The starting design is an antibody Fv set against a largely helical face of a Sel1 repeat family protein from Verrucomicrobiota.

Target sequence: MNERIGELKIKAQNGDVHAQTYLGYIYEMGRGVNKHLRESSQWYLMAAKSGNRYAIEALEEIRRSSTGL

Starting design: VH: QVQLQQSGPRLVRPSQTLSLTCAISGDSITNPYVSWNWIRQSPSRGLEWLGYTFYLDRWHNDYAVSVKSRITVNPDTSRNQFTLQLNSVTPEDTALYYCARIYPVLHDWYWGQGTLVTVSS VL: QSALTQPASVSGSPGQSITISCTGTSSIIGNSRLVSWYQQHPDKAPKVLLYYASKRASGVSSRFSGSKSGNTASLTISGLQAEDQADYHCSSFLGSGSYVFGGGTKLTVL

Predicted structure:
Amino acid sequence: MNERIGELKIKAQNGDVHAQTYLGYIYEMGRGVNKHLRESSQWYLMAAKSGNRYAIEALEEIRRSSTGL
Amino acid sequence: QVQLQQSGPRLVRPSQTLSLTCAISGDSITNPYVSWNWIRQSPSRGLEWLGYTFYLDRWHNDYAVSVKSRITVNPDTSRNQFTLQLNSVTPEDTALYYCARIYPVLHDWYWGQGTLVTVSS
Amino acid sequence: QSALTQPASVSGSPGQSITISCTGTSSIIGNSRLVSWYQQHPDKAPKVLLYYASKRASGVSSRFSGSKSGNTASLTISGLQAEDQADYHCSSFLGSGSYVFGGGTKLTVL
Repeated sequence: MNERIGELKIKAQNGDVHAQTYLGYIYEMGRGVNKHLRESSQWYLMAAKSGNRYAIEALEEIRRSSTGL
Repeated sequence: QVQLQQSGPRLVRPSQTLSLTCAISGDSITNPYVSWNWIRQSPSRGLEWLGYTFYLDRWHNDYAVSVKSRITVNPDTSRNQFTLQLNSVTPEDTALYYCARIYPVLHDWYWGQGTLVTVSS
Repeated sequence: QSALTQPASVSGSPGQSITISCTGTSSIIGNSRLVSWYQQHPDKAPKVLLYYASKRASGVSSRFSGSKSGNTASLTISGLQAEDQADYHCSSFLGSGSYVFGGGTKLTVL
């Protein structure tokens, strides 16, 4: 059980762009959680809609890698 | 402003343990967005990431394969610092050692001042 | 040696462009979006120039550009200046916090 990640998810669901970006990052990289690209992309998409530069670039690269299969 | 202040001996004899400390000011060692890293640099091997610790609900560690059997990185929350312990050193471990705070989402790296450690008889 | 291969040295004259390569395996660099480049002047810690292979860090001149194709990342410095004389390093982030650096490239400005 990961109580800190639960707190981050609550912040992110309430519009915290930094928490959204960080959740995208940890699921993309498997940092403290199992890697999960679909969940990663969902969090990054929320941050990208608010103009977060990290999330925009990460999402573009994830989508490019996925479609280049 | 984040600062990383390194301390520890500059001369270590072969077979002993190299111990370095990195004291953090301007941030908490439990900041979940960053990792606390040791990196070394030598003319023969260039830059080498050695390992890190970070806090996300619990402490996490990982280490470079080349040193994994000999290295420990320990956080100390009460002193807001972290340490490198590298066991059984040889002259190949002679290097400039850096601690670093890495904030990957912001592409932000803060480096300590560096400590040149010589391993010699 | 290093899992990422860089040329040991490159040189160029003021005003020229030079390119530094960084090559590894698909697992180390080809499949990684987190390729970074660093500039290091003598007696200083490295400073980030590029991340995501091609995105410039804040305050970095547009003379520095990067790309990645297959298993090779490239740093290009256009309009060489004397202050560009430094060591240049690449890195790849492998996940779980692991970083791999190239062996470094010494750039001499003639």

Binder residues are marked HC (heavy chain) or LC (light chain) and numbered sequentially along each chain; unmarked residues belong to the target. At the centre, HC V105 in CDR-H3 nestles among T21, Y22, Y25 and Y54. HC Y33 and HC Y103 meet H18, while HC D57 hydrogen-bonds to the backbone of R4 and I5. On the other side, LC L34 and LC F93 rest against M29, and LC R33 forms a salt bridge with E28. All structures and effects here come from comparing computed models of the complex, with nothing measured.

What happens with LC G95->S in CDR-L3?

The mutation is predicted to boost binding, and this candidate replaces the starting design as the reference. Glycine and serine both only graze M29, so the local contacts do not explain the gain. The pose shifts, perhaps because serine restricts a loop that glycine leaves flexible.

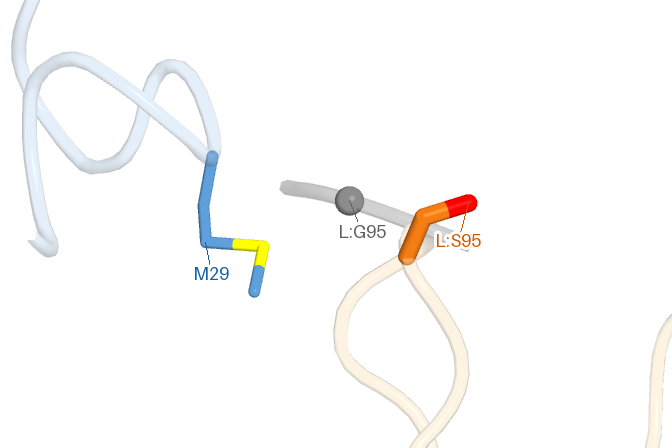
LC G95->S beside target M29, with the old side chain in gray, the new one in orange and target residues in blue. Only one of the repeated predictions is pictured each time, with dashes for its possible hydrogen bonds; some don't hold up in repeat predictions, and the text doesn't count them.

How does HC L56->I in CDR-H2 fare?

Predicted binding is weaker, so leucine stays. It lies against R4, I5 and I26, whereas isoleucine meets I5 and Y22. Neighbouring HC D57 also loses its contact with N2 and its hydrogen bond to the E3 backbone. Branching closer to the main chain may disturb the loop's fit against the target's N-terminus.

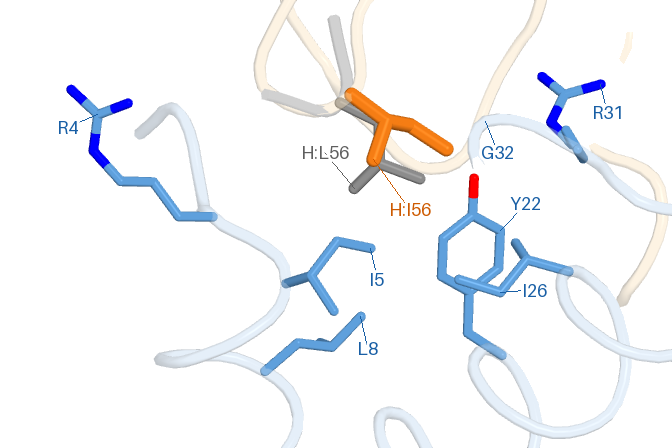
HC L56->I with target R4, I5, Y22, I26 and nearby residues.

What does HC Y103->D do in CDR-H3?

It is expected to help and is carried forward. In the reference, tyrosine only brushes H18, while aspartate hydrogen-bonds to it. A short carboxylate seems better placed to meet the histidine ring. Elsewhere, HC F54 and HC L56 reach G32 and LC R33 reaches E57, although HC D57 no longer rests against R4.

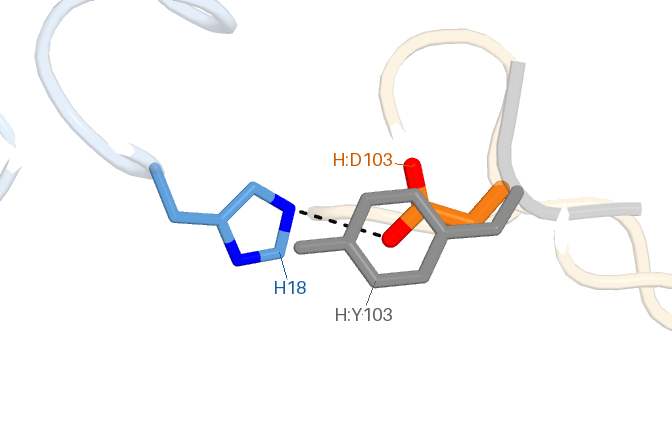
HC Y103->D beside target H18.

What about LC S95->T?

This mutation is predicted to diminish binding, and serine is retained. Threonine, with its extra methyl group, sits more fully against M29 than serine does. That closer contact offers no clear explanation for the loss.

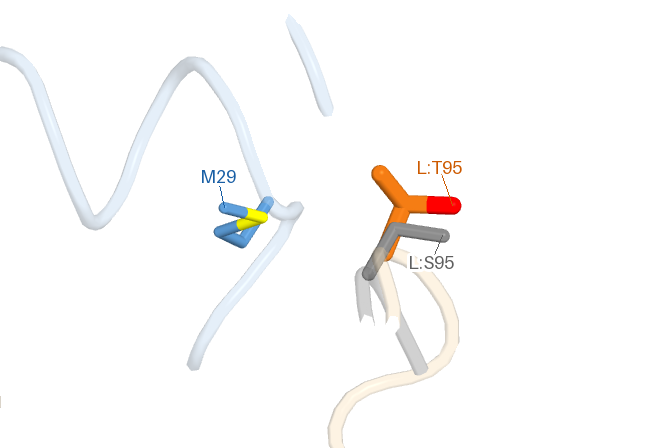
LC S95->T beside target M29.

How does the design respond to HC D57->M in CDR-H2?

Predicted binding is far weaker, and the reference stands. Aspartate hydrogen-bonds to the R4 backbone and touches I5. Methionine ends up against Y25 and Y54 in a different pose. Aspartate is well suited to the exposed backbone NH groups at the start of a helix, so replacing it may remove an anchor.

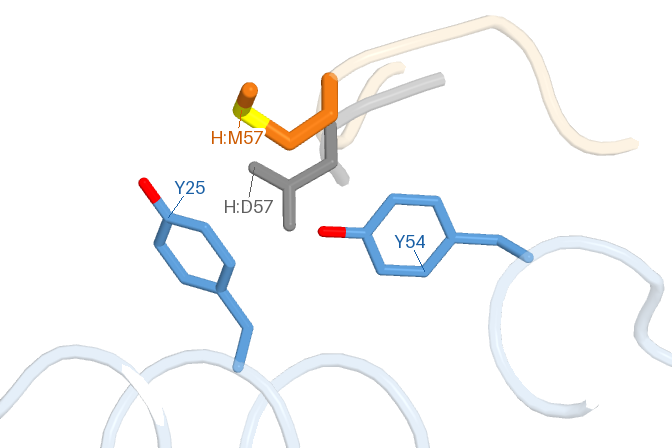
HC D57->M with target Y25 and Y54, the old binder laid onto the new pose.

What if the mutation is HC D57->F?

It is expected to hurt badly and is dropped. The candidate cannot be placed reliably on the target, so its contacts are unknown. Like methionine, phenylalanine cannot reproduce aspartate's hydrogen bonding to the backbone, which supports the idea of a polar anchor here.

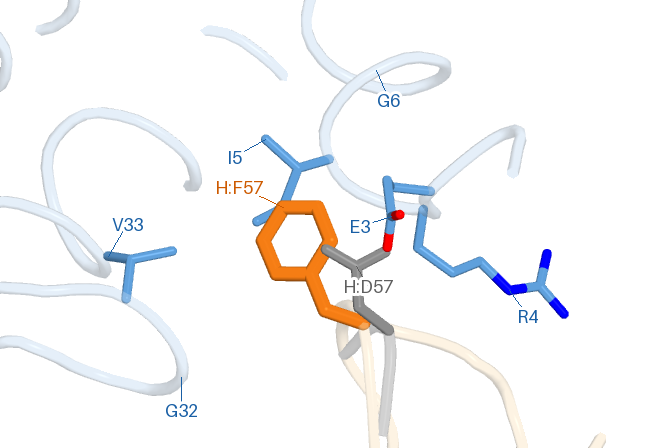
HC D57->F laid onto the earlier design's pose, near target E3, R4, I5 and G32.

What comes of LC F93->E in CDR-L3?

Predicted binding is stronger, making this candidate the reference. Phenylalanine leans on Y25; glutamate keeps that contact and adds a hydrogen bond to the same residue. The likely advantage is that its methylene groups can still lie against the tyrosine while its carboxylate engages the hydroxyl.

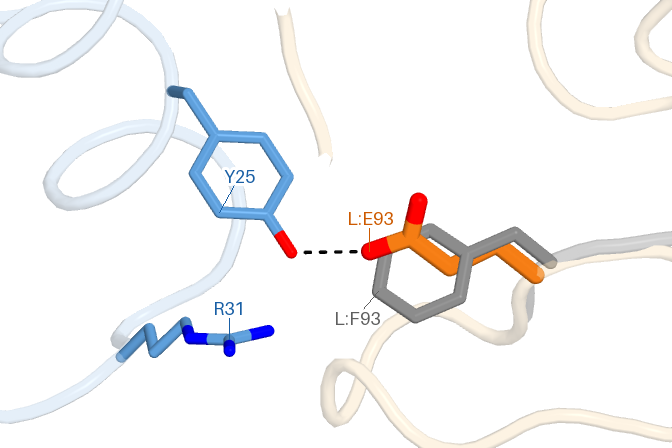
LC F93->E with target Y25 and R31.

What is the effect of HC Y33->R in CDR-H1?

It is predicted to diminish binding sharply, so tyrosine remains. The ring sits among L8, H18, A19 and Y22. Arginine forms salt bridges with E3 and D16 and a hydrogen bond to H18, but gives up Y22 and comes close to the positive K11. HC V105 also loses Y25 and Y54. Lost packing and charge repulsion plausibly outweigh the new polar bonds.

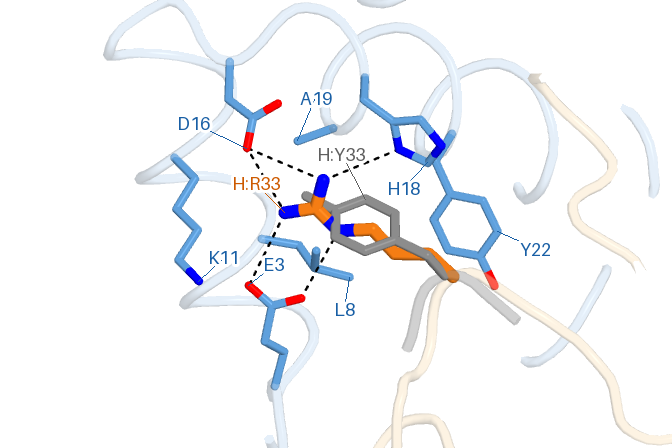
HC Y33->R among target E3, L8, K11, D16, H18, A19 and Y22.

How does LC L34->H in CDR-L1 turn out?

The mutation is expected to hurt and is left behind. Leucine touches M29; histidine keeps this, reaches Y25 and hydrogen-bonds to E28. The surroundings rearrange, with Y54 losing HC V105 and meeting HC L106 and LC Y51. That disturbance, or the cost of partly burying a polar ring, may explain the result.

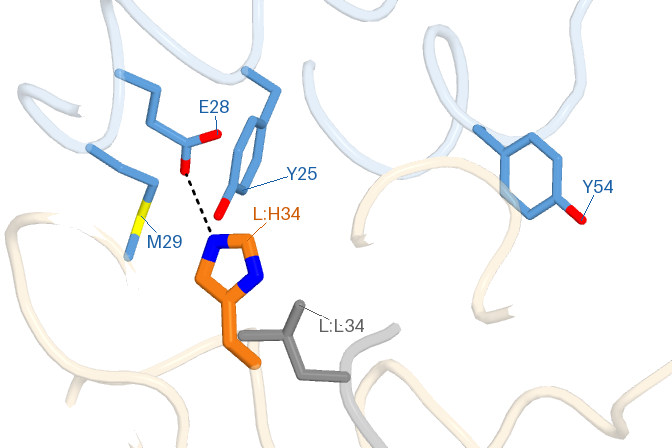
LC L34->H with target Y25, E28, M29 and Y54.

Where does HC Y33->I lead?

It leads to much weaker predicted binding, and the reference is unchanged. Isoleucine retains L8, H18 and Y22 but misses A19, and HC D57 slips away from N2. Since both a charged and a smaller hydrophobic replacement fare poorly, this site appears to prefer the broad aromatic shape of tyrosine.

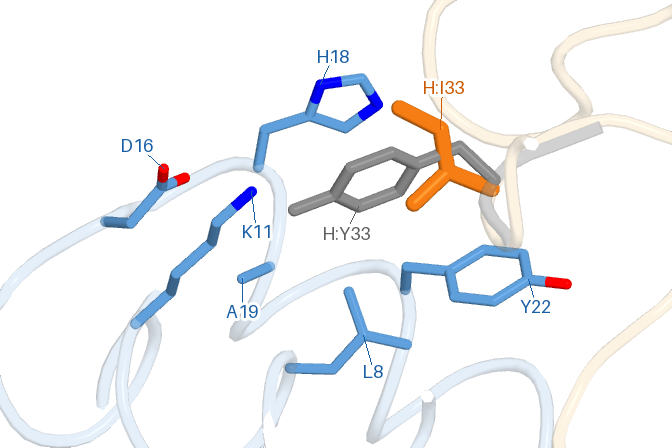
HC Y33->I among target L8, K11, D16, H18, A19 and Y22.

What do HC H60->N and LC L34->R do together?

Predicted binding is about the same, so the pair is not adopted. In CDR-H2, histidine rests on G32, which the smaller asparagine hardly reaches. On the LC, arginine preserves leucine's contact with M29 and adds a salt bridge to E28. HC D57 meanwhile trades packing against N2 for R4 and I5. The mutations could each be neutral or could offset one another.

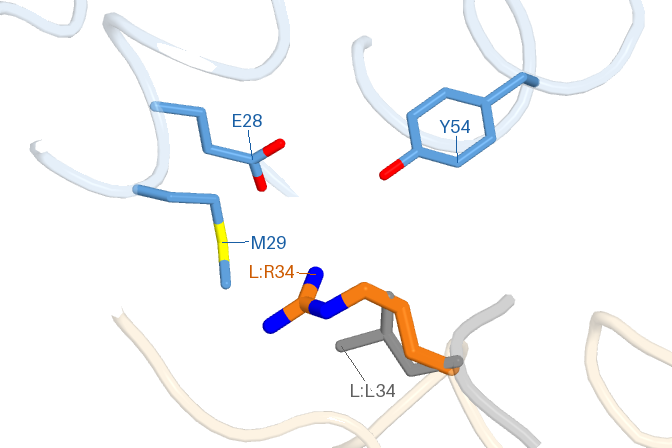
LC L34->R with target E28, M29 and Y54.

What follows from HC V105->L in CDR-H3?

Leucine is predicted to diminish binding, so valine is kept. The longer side chain adds Y22 to valine's contacts with T21, Y25 and Y54, and LC S96 gains a backbone hydrogen bond with M29. However, HC D103 loses its hydrogen bond to H18, HC H107 leaves Y54 and HC D57 leaves N2. The extra bulk may nudge the loop out of place.

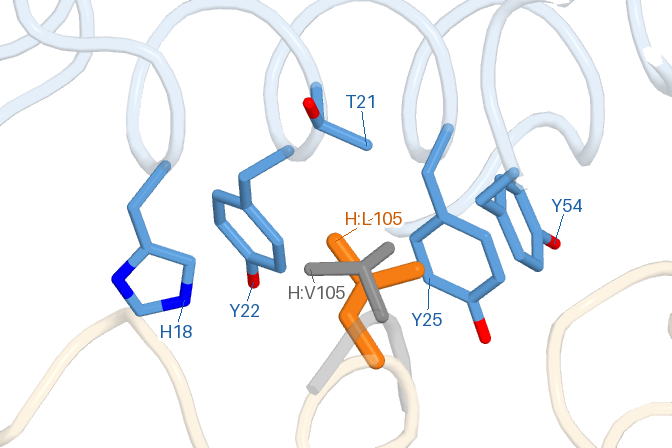
HC V105->L among target H18, T21, Y22, Y25 and Y54.

How does a candidate combining HC V105->I and LC E93->L compare?

The combination is expected to hurt greatly, and neither mutation is kept. Isoleucine holds valine's contacts and adds H18, while leucine loses glutamate's hydrogen bond to Y25 and scarcely meets that residue. The backbone hydrogen bond from HC T30 to R4 also goes, as does the contact of HC H107 with Y54. This candidate alone cannot apportion the loss.

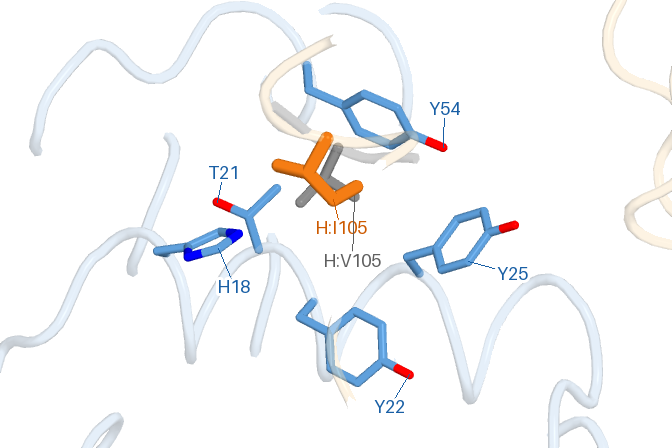
HC V105->I in the paired candidate, with target H18, T21, Y22, Y25 and Y54.

And HC V105->I by itself?

Predicted binding is weaker, and valine again stays. Isoleucine touches the same T21, Y25 and Y54, but HC H107 loses Y54, HC D57 loses N2 and LC R33 loses E57. As with leucine, the space seems better sized for valine. The drop is smaller than for the pair, suggesting that LC E93->L adds a cost there.

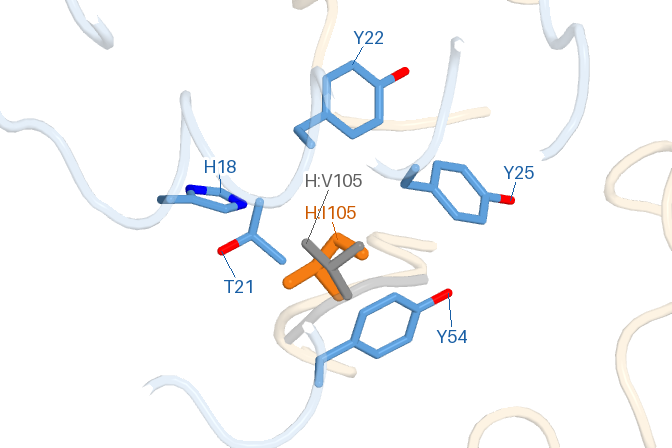
HC V105->I alone, with target H18, T21, Y22, Y25 and Y54.

What happens when HC H60->N is paired with LC K55->L?

Together they are predicted to boost binding, and both join the reference. Asparagine again loosens the contact with G32. In CDR-L2, lysine sits near the like-charged R53, whereas leucine lies along R53 and E57. LC R33 also switches its salt bridge from E28 to E57. Relief of repulsion is a plausible cause, though neither mutation is tested alone.

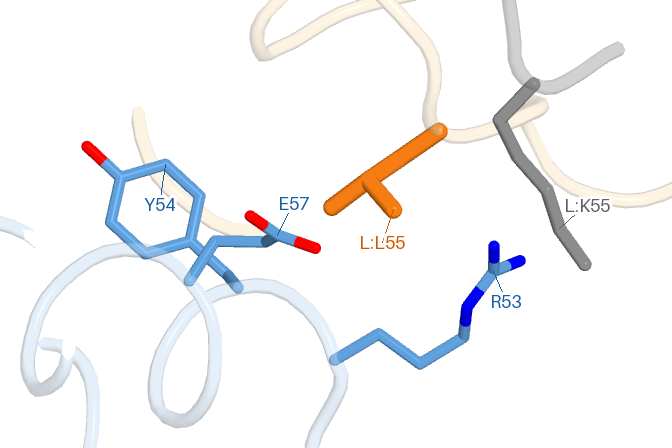
LC K55->L with target R53, Y54 and E57.

Which design comes out best overall?

It carries HC H60->N, HC Y103->D, LC K55->L, LC F93->E and LC G95->S. Its predicted binding is far stronger than that of the starting design, and its interface is modelled with confidence.

Final design: VH: QVQLQQSGPRLVRPSQTLSLTCAISGDSITNPYVSWNWIRQSPSRGLEWLGYTFYLDRWNNDYAVSVKSRITVNPDTSRNQFTLQLNSVTPEDTALYYCARIDPVLHDWYWGQGTLVTVSS VL: QSALTQPASVSGSPGQSITISCTGTSSIIGNSRLVSWYQQHPDKAPKVLLYYASLRASGVSSRFSGSKSGNTASLTISGLQAEDQADYHCSSELSSGSYVFGGGTKLTVL

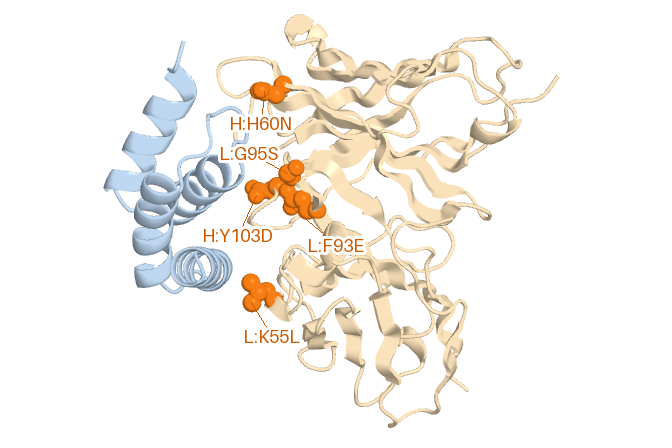
The whole final complex, with the target in pale blue, the binder in pale orange and side chains that differ from the start as orange spheres.

What does this target want from a binder?

The predictions favor closely fitted hydrophobic packing: tyrosine at HC 33 among L8, H18, A19 and Y22, compact valine at HC 105 among T21, Y22, Y25 and Y54, and leucine at HC 56 against I5. Around these they favor carboxylates that accept hydrogen bonds, with HC D57 at the target's N-terminal backbone, HC D103 at H18 and LC E93 at Y25. Serine is preferred at LC 95, and leucine suits LC 34 beside M29. An uncharged leucine at LC 55 beside R53 is also favored, at least in company with HC N60.

They weigh most heavily against hydrophobic replacements for HC D57 and against giving up the ring of HC Y33. They also disfavor extra bulk at HC 105, isoleucine at HC 56, histidine at LC 34, threonine at LC 95 and probably leucine at LC 93. Added contacts, even salt bridges, are not expected to help reliably when they unsettle the central fit.